Scientist: The surface this nanobody covers is a mostly helical face, with an adjoining strand, of the transcription factor Pcc1 from Galdieria.

Target: MESESSTWPCYEEHWVPFASPDLALVALKSIQADPELRPNQVKRILSVQDNSLHVQLYAKDERALRMALQSLQQMIYVVQTAITWFSTDYWKTAA

Starting nanobody: QVQLQESGGGLVQAGGSLRLSCAASGSISSYYFMGWYRQAPGKQREFVAISFDGRTKYAGSVKGRFTISRDNAKNTVYLQMNSLEPEDTAVYYCNVRQGFDSYWGQGTQVTVSA

Structure prediction before any mutation:
């Protein structure tokens, strides 16, 4: 049984706004379909709050945190591109 | 962190044209979503145009009159506004976005007189 703070001392969170809760949920489901490659080094928690995708990352060290953030940044970019291609409403709401 | 500065706003008569510029303080090649929004007094900020992945999309109210473009070598995005109408009067904002990162300019005023 792992202790969260002693096992995962590095932490970062982000909110990524979308035009609606439904679009934030699409983003959530799309990213969750691609499982974490290093689960013993990174704990990734994704949720939707209002119109935003809430991202929480715990990592064993700063290098693991930076690598996980970079990977997640790329996944979010792919989802944003796909939503933008298929939806005219994504950009109507100011972030 | 990227800082954005819009320019090119001003007063113009209906039917006229303006070109807005948004200069970025760093490389914009890693920010694939670049766009323009506007906010008239008492209204919510509304989408105008977006450039992403070699493509563009426009709000219906400006399509055919406005053109977004970008110059990665100059780290600048542009909005060419033709056939301006009084309803286009607003503060125009530039936005760049990539994943978690989203940055806004301070805005430039465009006023279209009848």
């Amino acid at each position: 049984m792992e202790s969260e703070s002693s096992t995962w001392p590095c932490y970062e969170e982000h909110w990524v706004p979308f035009a609606s809760p439904d679009l934030a949920l699409v983003a959530l489901k799309s990213i969750q379909a691609d499982p974490e490659l290093r689960p013993n080094q990174v704990k990734r928690i994704l949720s939707v709050q209002d119109n935003s995708l809430h991202v929480q990352l715990y990592a064993k060290d700063e290098r693991a945190l930076r690598m996980a953030l970079q990977s997640l940044q790329q996944m979010i970019y792919v989802v944003q591109t796909a939503i933008t291609w298929f939806s005219t409403d994504y950009w109507k709401t100011a972030a | 962190q990227v800082q954005l500065q819009e320019s090119g706003g001003g007063l113009v008569q209906a039917g006229g044209s303006l070109r807005l510029s948004c200069a970025a303080s760093g490389s914009i090649s890693s920010y694939y979503f670049m766009g323009w929004y506007r906010q008239a007094p008492g209204k919510q900020r509304e989408f105008v145009a977006i450039s992403f992945d070699g493509r563009t999309k426009y709000a219906g109210s400006v399509k055919g009159r406005f053109t977004i473009s970008r110059d990665n070598a100059k780290n600048t995005v542009y909005l060419q506004m033709n056939s301006l109408e009084p309803e286009d009067t607003a503060v125009y904002y530039c936005n760049v976005r990539q994943g978690f990162d989203s940055y806004w300019g301070q805005g430039t005023q465009v006023t279209v007189s009848a």

Colleague: All structures and binding outcomes here are computational predictions, not measurements. Numbering runs sequentially along each chain, without an antibody scheme.

Scientist: The first step is G99Y in CDR3, where glycine's backbone hydrogen-bonds to target Gln80. What happens?

Colleague: It ranks better and becomes the baseline. Tyr99 keeps that bond and rests against target Gln73 and Tyr77, probably covering surface that glycine leaves bare. Nearby, binder Tyr31 takes over from Tyr32 and Gln98 in touching target Tyr77.

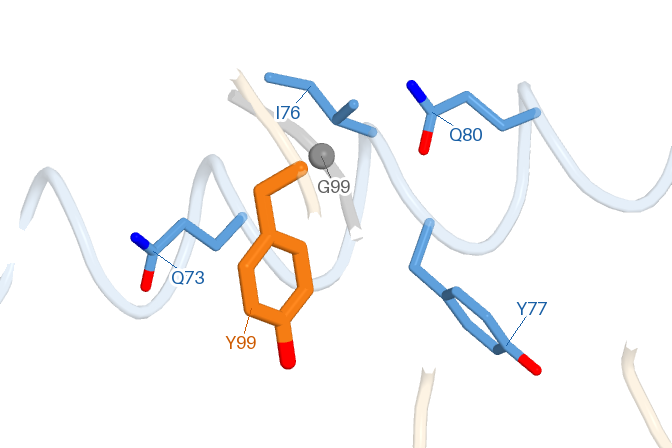
G99Y beside target Gln73, Tyr77 and Gln80, with the old side chain gray, the new orange and target residues blue. In every panel, a dashed line is a polar contact in that particular model; the text counts only contacts that most of the models share.

Scientist: And F100W? This CDR3 phenylalanine touches target His14, Val16, Leu69, Gln73 and Ile76.

Colleague: It comes out far ahead and is carried forward. Tryptophan retains those partners and hydrogen-bonds to target His14. Its larger ring, bearing an NH donor, seems to suit this partly greasy site between strand and helix.

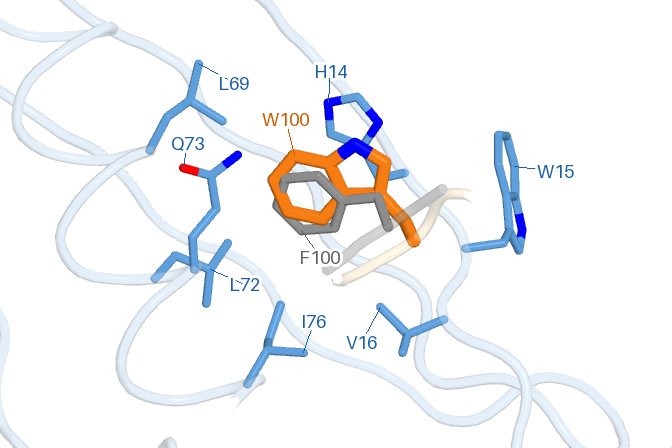
F100W among target His14, Val16, Leu69 and Ile76.

Scientist: What about F52H in CDR2, where phenylalanine lies against target Thr81, Thr84 and Trp85?

Colleague: The calculation disfavors it. Histidine leaves all three and hydrogen-bonds to target Tyr77, which apparently fails to repay the lost nonpolar contact.

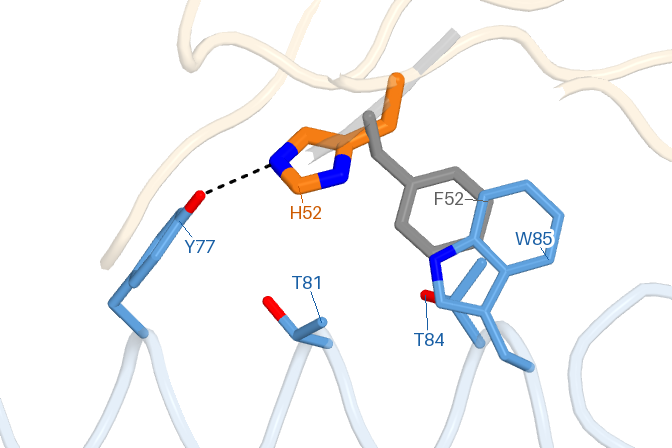
F52H with target Tyr77, Thr81, Thr84 and Trp85.

Scientist: F52P+Y99F replaces that phenylalanine along with the tyrosine over target Gln73 and Tyr77. How does it fare?

Colleague: It ranks worse. Pro52 reaches only target Thr84, and Phe99 loses target Tyr77. Proline may be too small for its patch, though this step alone cannot separate the mutations.

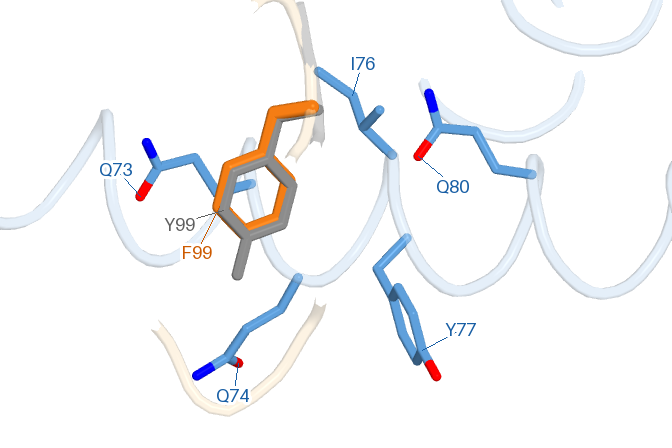
Y99F near target Gln73, Tyr77 and Gln80.

Scientist: And K57P? This CDR2 lysine leans on target Trp85 and hydrogen-bonds to its backbone.

Colleague: The modelled interface deteriorates sharply. Proline touches target Thr88 instead. It has neither lysine's reach nor a hydrogen-bond donor, which probably matters, and it may also strain the binder's backbone.

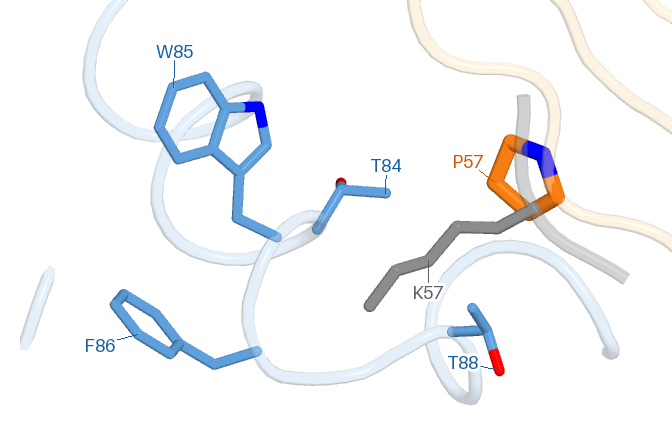
K57P with target Thr84, Trp85 and Thr88.

Scientist: What of F52R+W100F, changing the rings that meet target Trp85 and His14, respectively?

Colleague: It is predicted to be strongly deleterious. No reliable binding arrangement emerges, so contacts cannot explain it, though undoing the earlier tryptophan gain plausibly contributes.

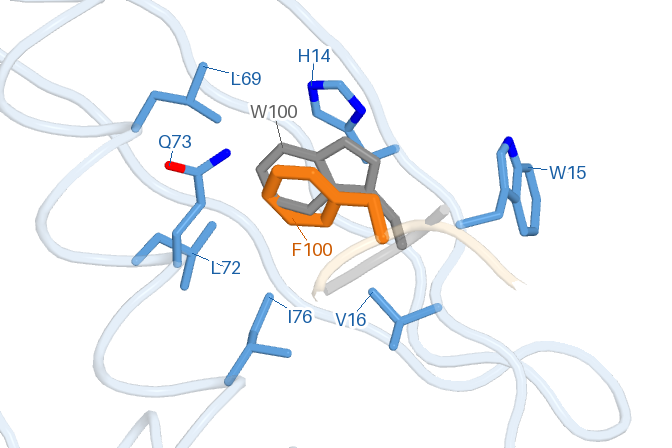
W100F with target His14, Val16, Leu69 and Ile76.

Scientist: F52L+Y99T replaces the ring on target Thr81, Thr84 and Trp85 and the one on target Gln73 and Tyr77. The result?

Colleague: It falls far behind. Leu52 touches target Tyr77, Thr81 and Trp85 but loses Thr84, while Thr99 meets target Gln73 and Ile76. Removing two broad rings probably loosens the modelled fit.

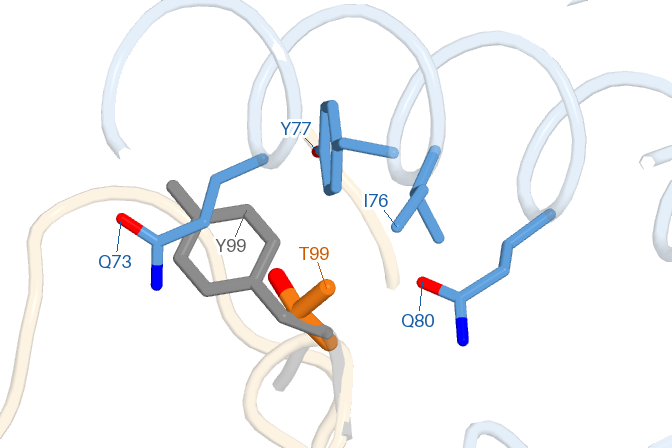
Y99T beside target Gln73, Ile76 and Tyr77.

Scientist: And F52L+Y99S, at those same two patches?

Colleague: That also ranks far worse. Leu52 retains only target Thr81, and Ser99 only its backbone bond to target Gln80. Lost surface coverage is the likely cost, with each mutation's share unknown.

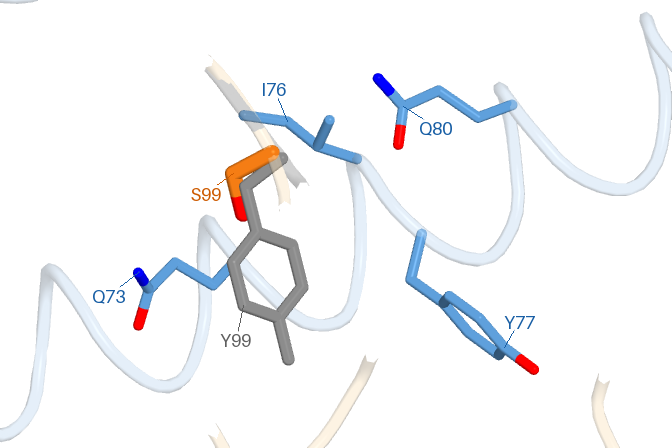
Y99S beside target Gln73, Tyr77 and Gln80.

Scientist: What does Y99F do alone, removing the hydroxyl from the ring on target Gln73 and Tyr77?

Colleague: It is predicted to be neutral, so the baseline keeps tyrosine. Phenylalanine loses target Tyr77 but holds Gln73 and the bond to Gln80. The hydroxyl looks dispensable, which points to proline as the problem in F52P+Y99F.

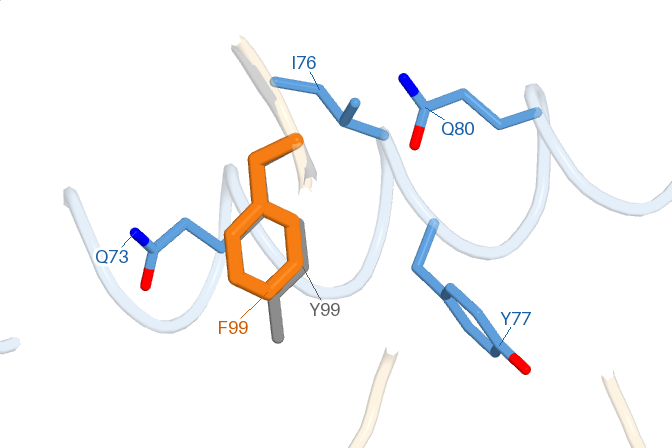
Y99F with target Gln73, Ile76, Tyr77 and Gln80.

Scientist: How about Y31F+Y99N? Binder Tyr31, in CDR1, touches target Tyr77, as does binder Tyr99.

Colleague: The pair is heavily disfavored by the calculation. Phe31 keeps its contact, while Asn99 leaves target Tyr77 and hydrogen-bonds to the side chain and backbone of target Gln73. Those bonds may be a poor substitute for a ring, although neither mutation is isolated.

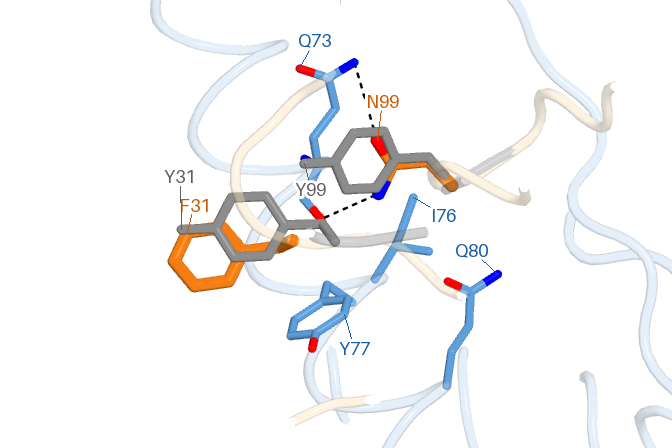
Y31F+Y99N with target Gln73, Tyr77 and Gln80.

Scientist: And Y99I, putting a branched side chain where tyrosine meets target Gln73 and Tyr77?

Colleague: It comes out behind. Isoleucine keeps those partners and adds target Ile76, and binder Tyr31 gains a bond to target Gln74, so the contacts don't explain the decline. Since phenylalanine is tolerated, a flat aromatic shape may matter more than greasiness alone.

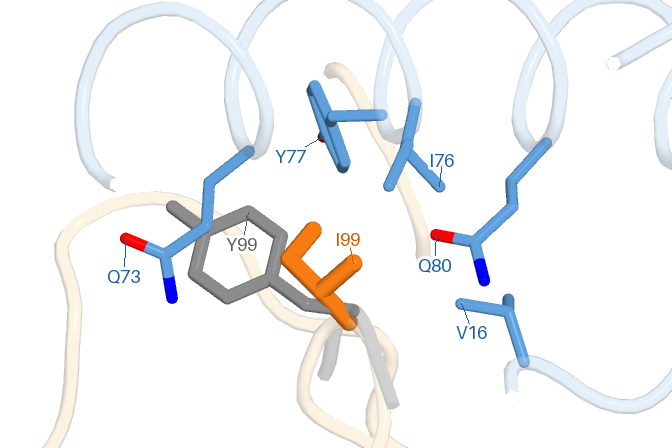
Y99I beside target Gln73, Ile76 and Tyr77.

Scientist: What happens with Y31V, replacing that CDR1 ring on target Tyr77?

Colleague: The ranking is essentially unchanged, and the baseline stays. Valine still touches target Tyr77, suggesting that this position needs no ring.

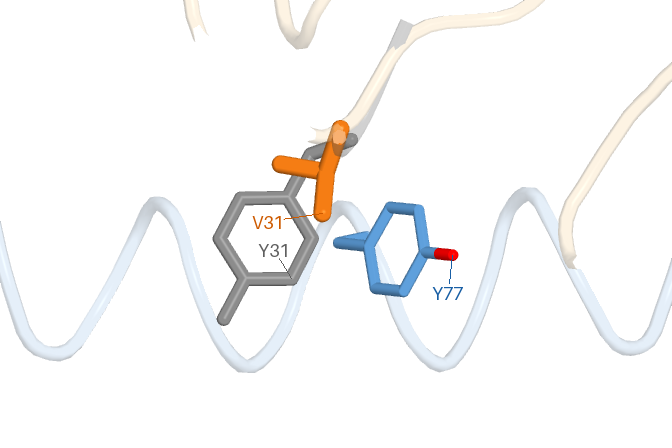
Y31V next to target Tyr77.

Scientist: And F52M+D53T? Binder Phe52 covers target Thr81, Thr84 and Trp85, while its neighbor Asp53 touches target Thr81 and hydrogen-bonds to Tyr77.

Colleague: The prediction puts it far behind. Met52 reaches only target Thr84; Thr53 keeps the hydrogen bond but loses target Thr81. A flexible chain may cover this patch less well than a ring, but either mutation could be responsible.

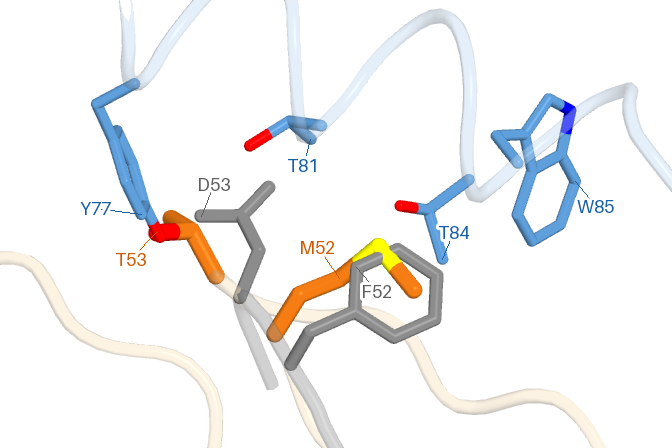
F52M+D53T with target Tyr77, Thr81, Thr84 and Trp85.

Scientist: What about Y31R+Q98L? Binder Tyr31 rests on target Tyr77, and Gln98 in CDR3 has no consistent partner.

Colleague: The modelled interface improves, and both join the baseline. Arg31 stays against target Tyr77 and hydrogen-bonds to target Gln74, while Leu98 also settles on that tyrosine. Arginine's long polar reach and leucine's nonpolar surface could each help, so the credit belongs to the pair.

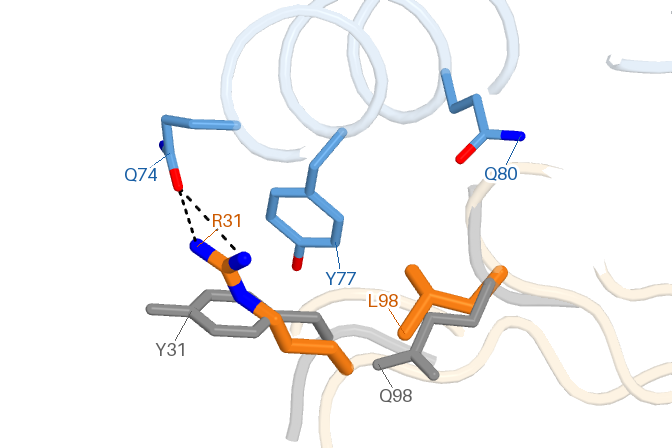
Y31R+Q98L with target Gln74, Tyr77 and Gln80.

Scientist: And F33L+W100Y? Phe33 in CDR1 spans target Tyr77, Gln80, Thr81 and Thr84, and binder Trp100 fills the site by target His14.

Colleague: It ranks far worse than the new baseline. The binder's placement is too uncertain to read contacts from, though shrinking two well-connected side chains is a plausible cause.

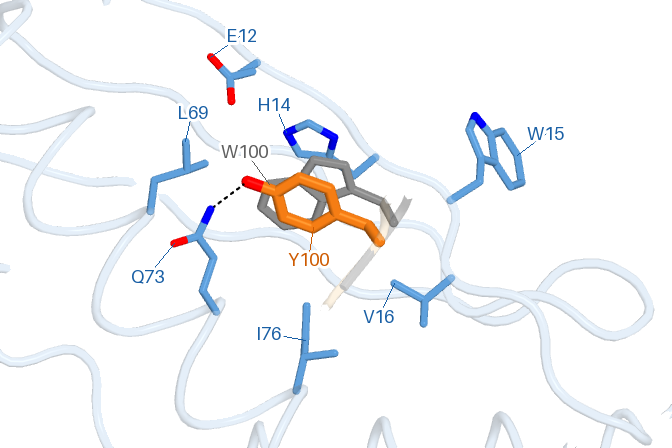
W100Y among target His14, Val16, Leu69 and Ile76.

Scientist: What does F33L do by itself on that helical stretch?

Colleague: Even alone, it is predicted to be strongly deleterious. Leucine keeps target Thr84 and gains Tyr90, but loses Tyr77, Gln80 and Thr81. The ring apparently bridges successive helical turns in a way leucine cannot.

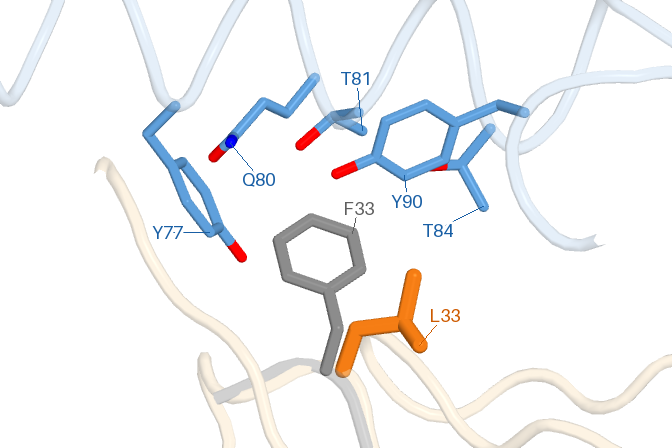
F33L with target Tyr77, Gln80, Thr81, Thr84 and Tyr90.

Scientist: Which design is best overall?

Colleague: The one carrying Y31R+Q98L+G99Y+F100W. It ranks far better than the start, and its interface is predicted with confidence.

Final nanobody: QVQLQESGGGLVQAGGSLRLSCAASGSISSRYFMGWYRQAPGKQREFVAISFDGRTKYAGSVKGRFTISRDNAKNTVYLQMNSLEPEDTAVYYCNVRLYWDSYWGQGTQVTVSA

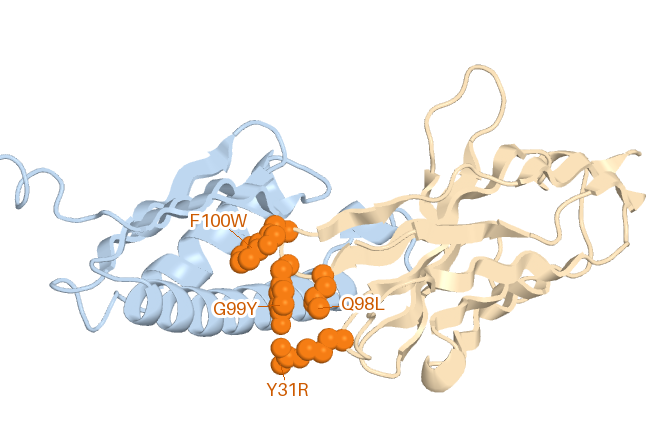
The whole final complex, with the target pale blue, the binder pale orange and side chains that differ from the start as orange spheres.

Scientist: So what does this target want from a binder?

Colleague: The predictions favor aromatic side chains along its helical face. Binder Trp100 sits between helix and strand, bonding to target His14. Tyrosine or phenylalanine at binder position 99 covers target Gln73, binder Phe33 spans the helix from target Tyr77 to Thr84, and binder Phe52 covers target Thr81, Thr84 and Trp85.

Around those rings, they favor binder Lys57 reaching the backbone of target Trp85, and binder Arg31 together with Leu98 against target Tyr77, though position 31 also tolerates valine. They disfavor proline at 57 and the smaller or nonaromatic replacements tried for the key rings, Y99F aside, even where these bring new hydrogen bonds.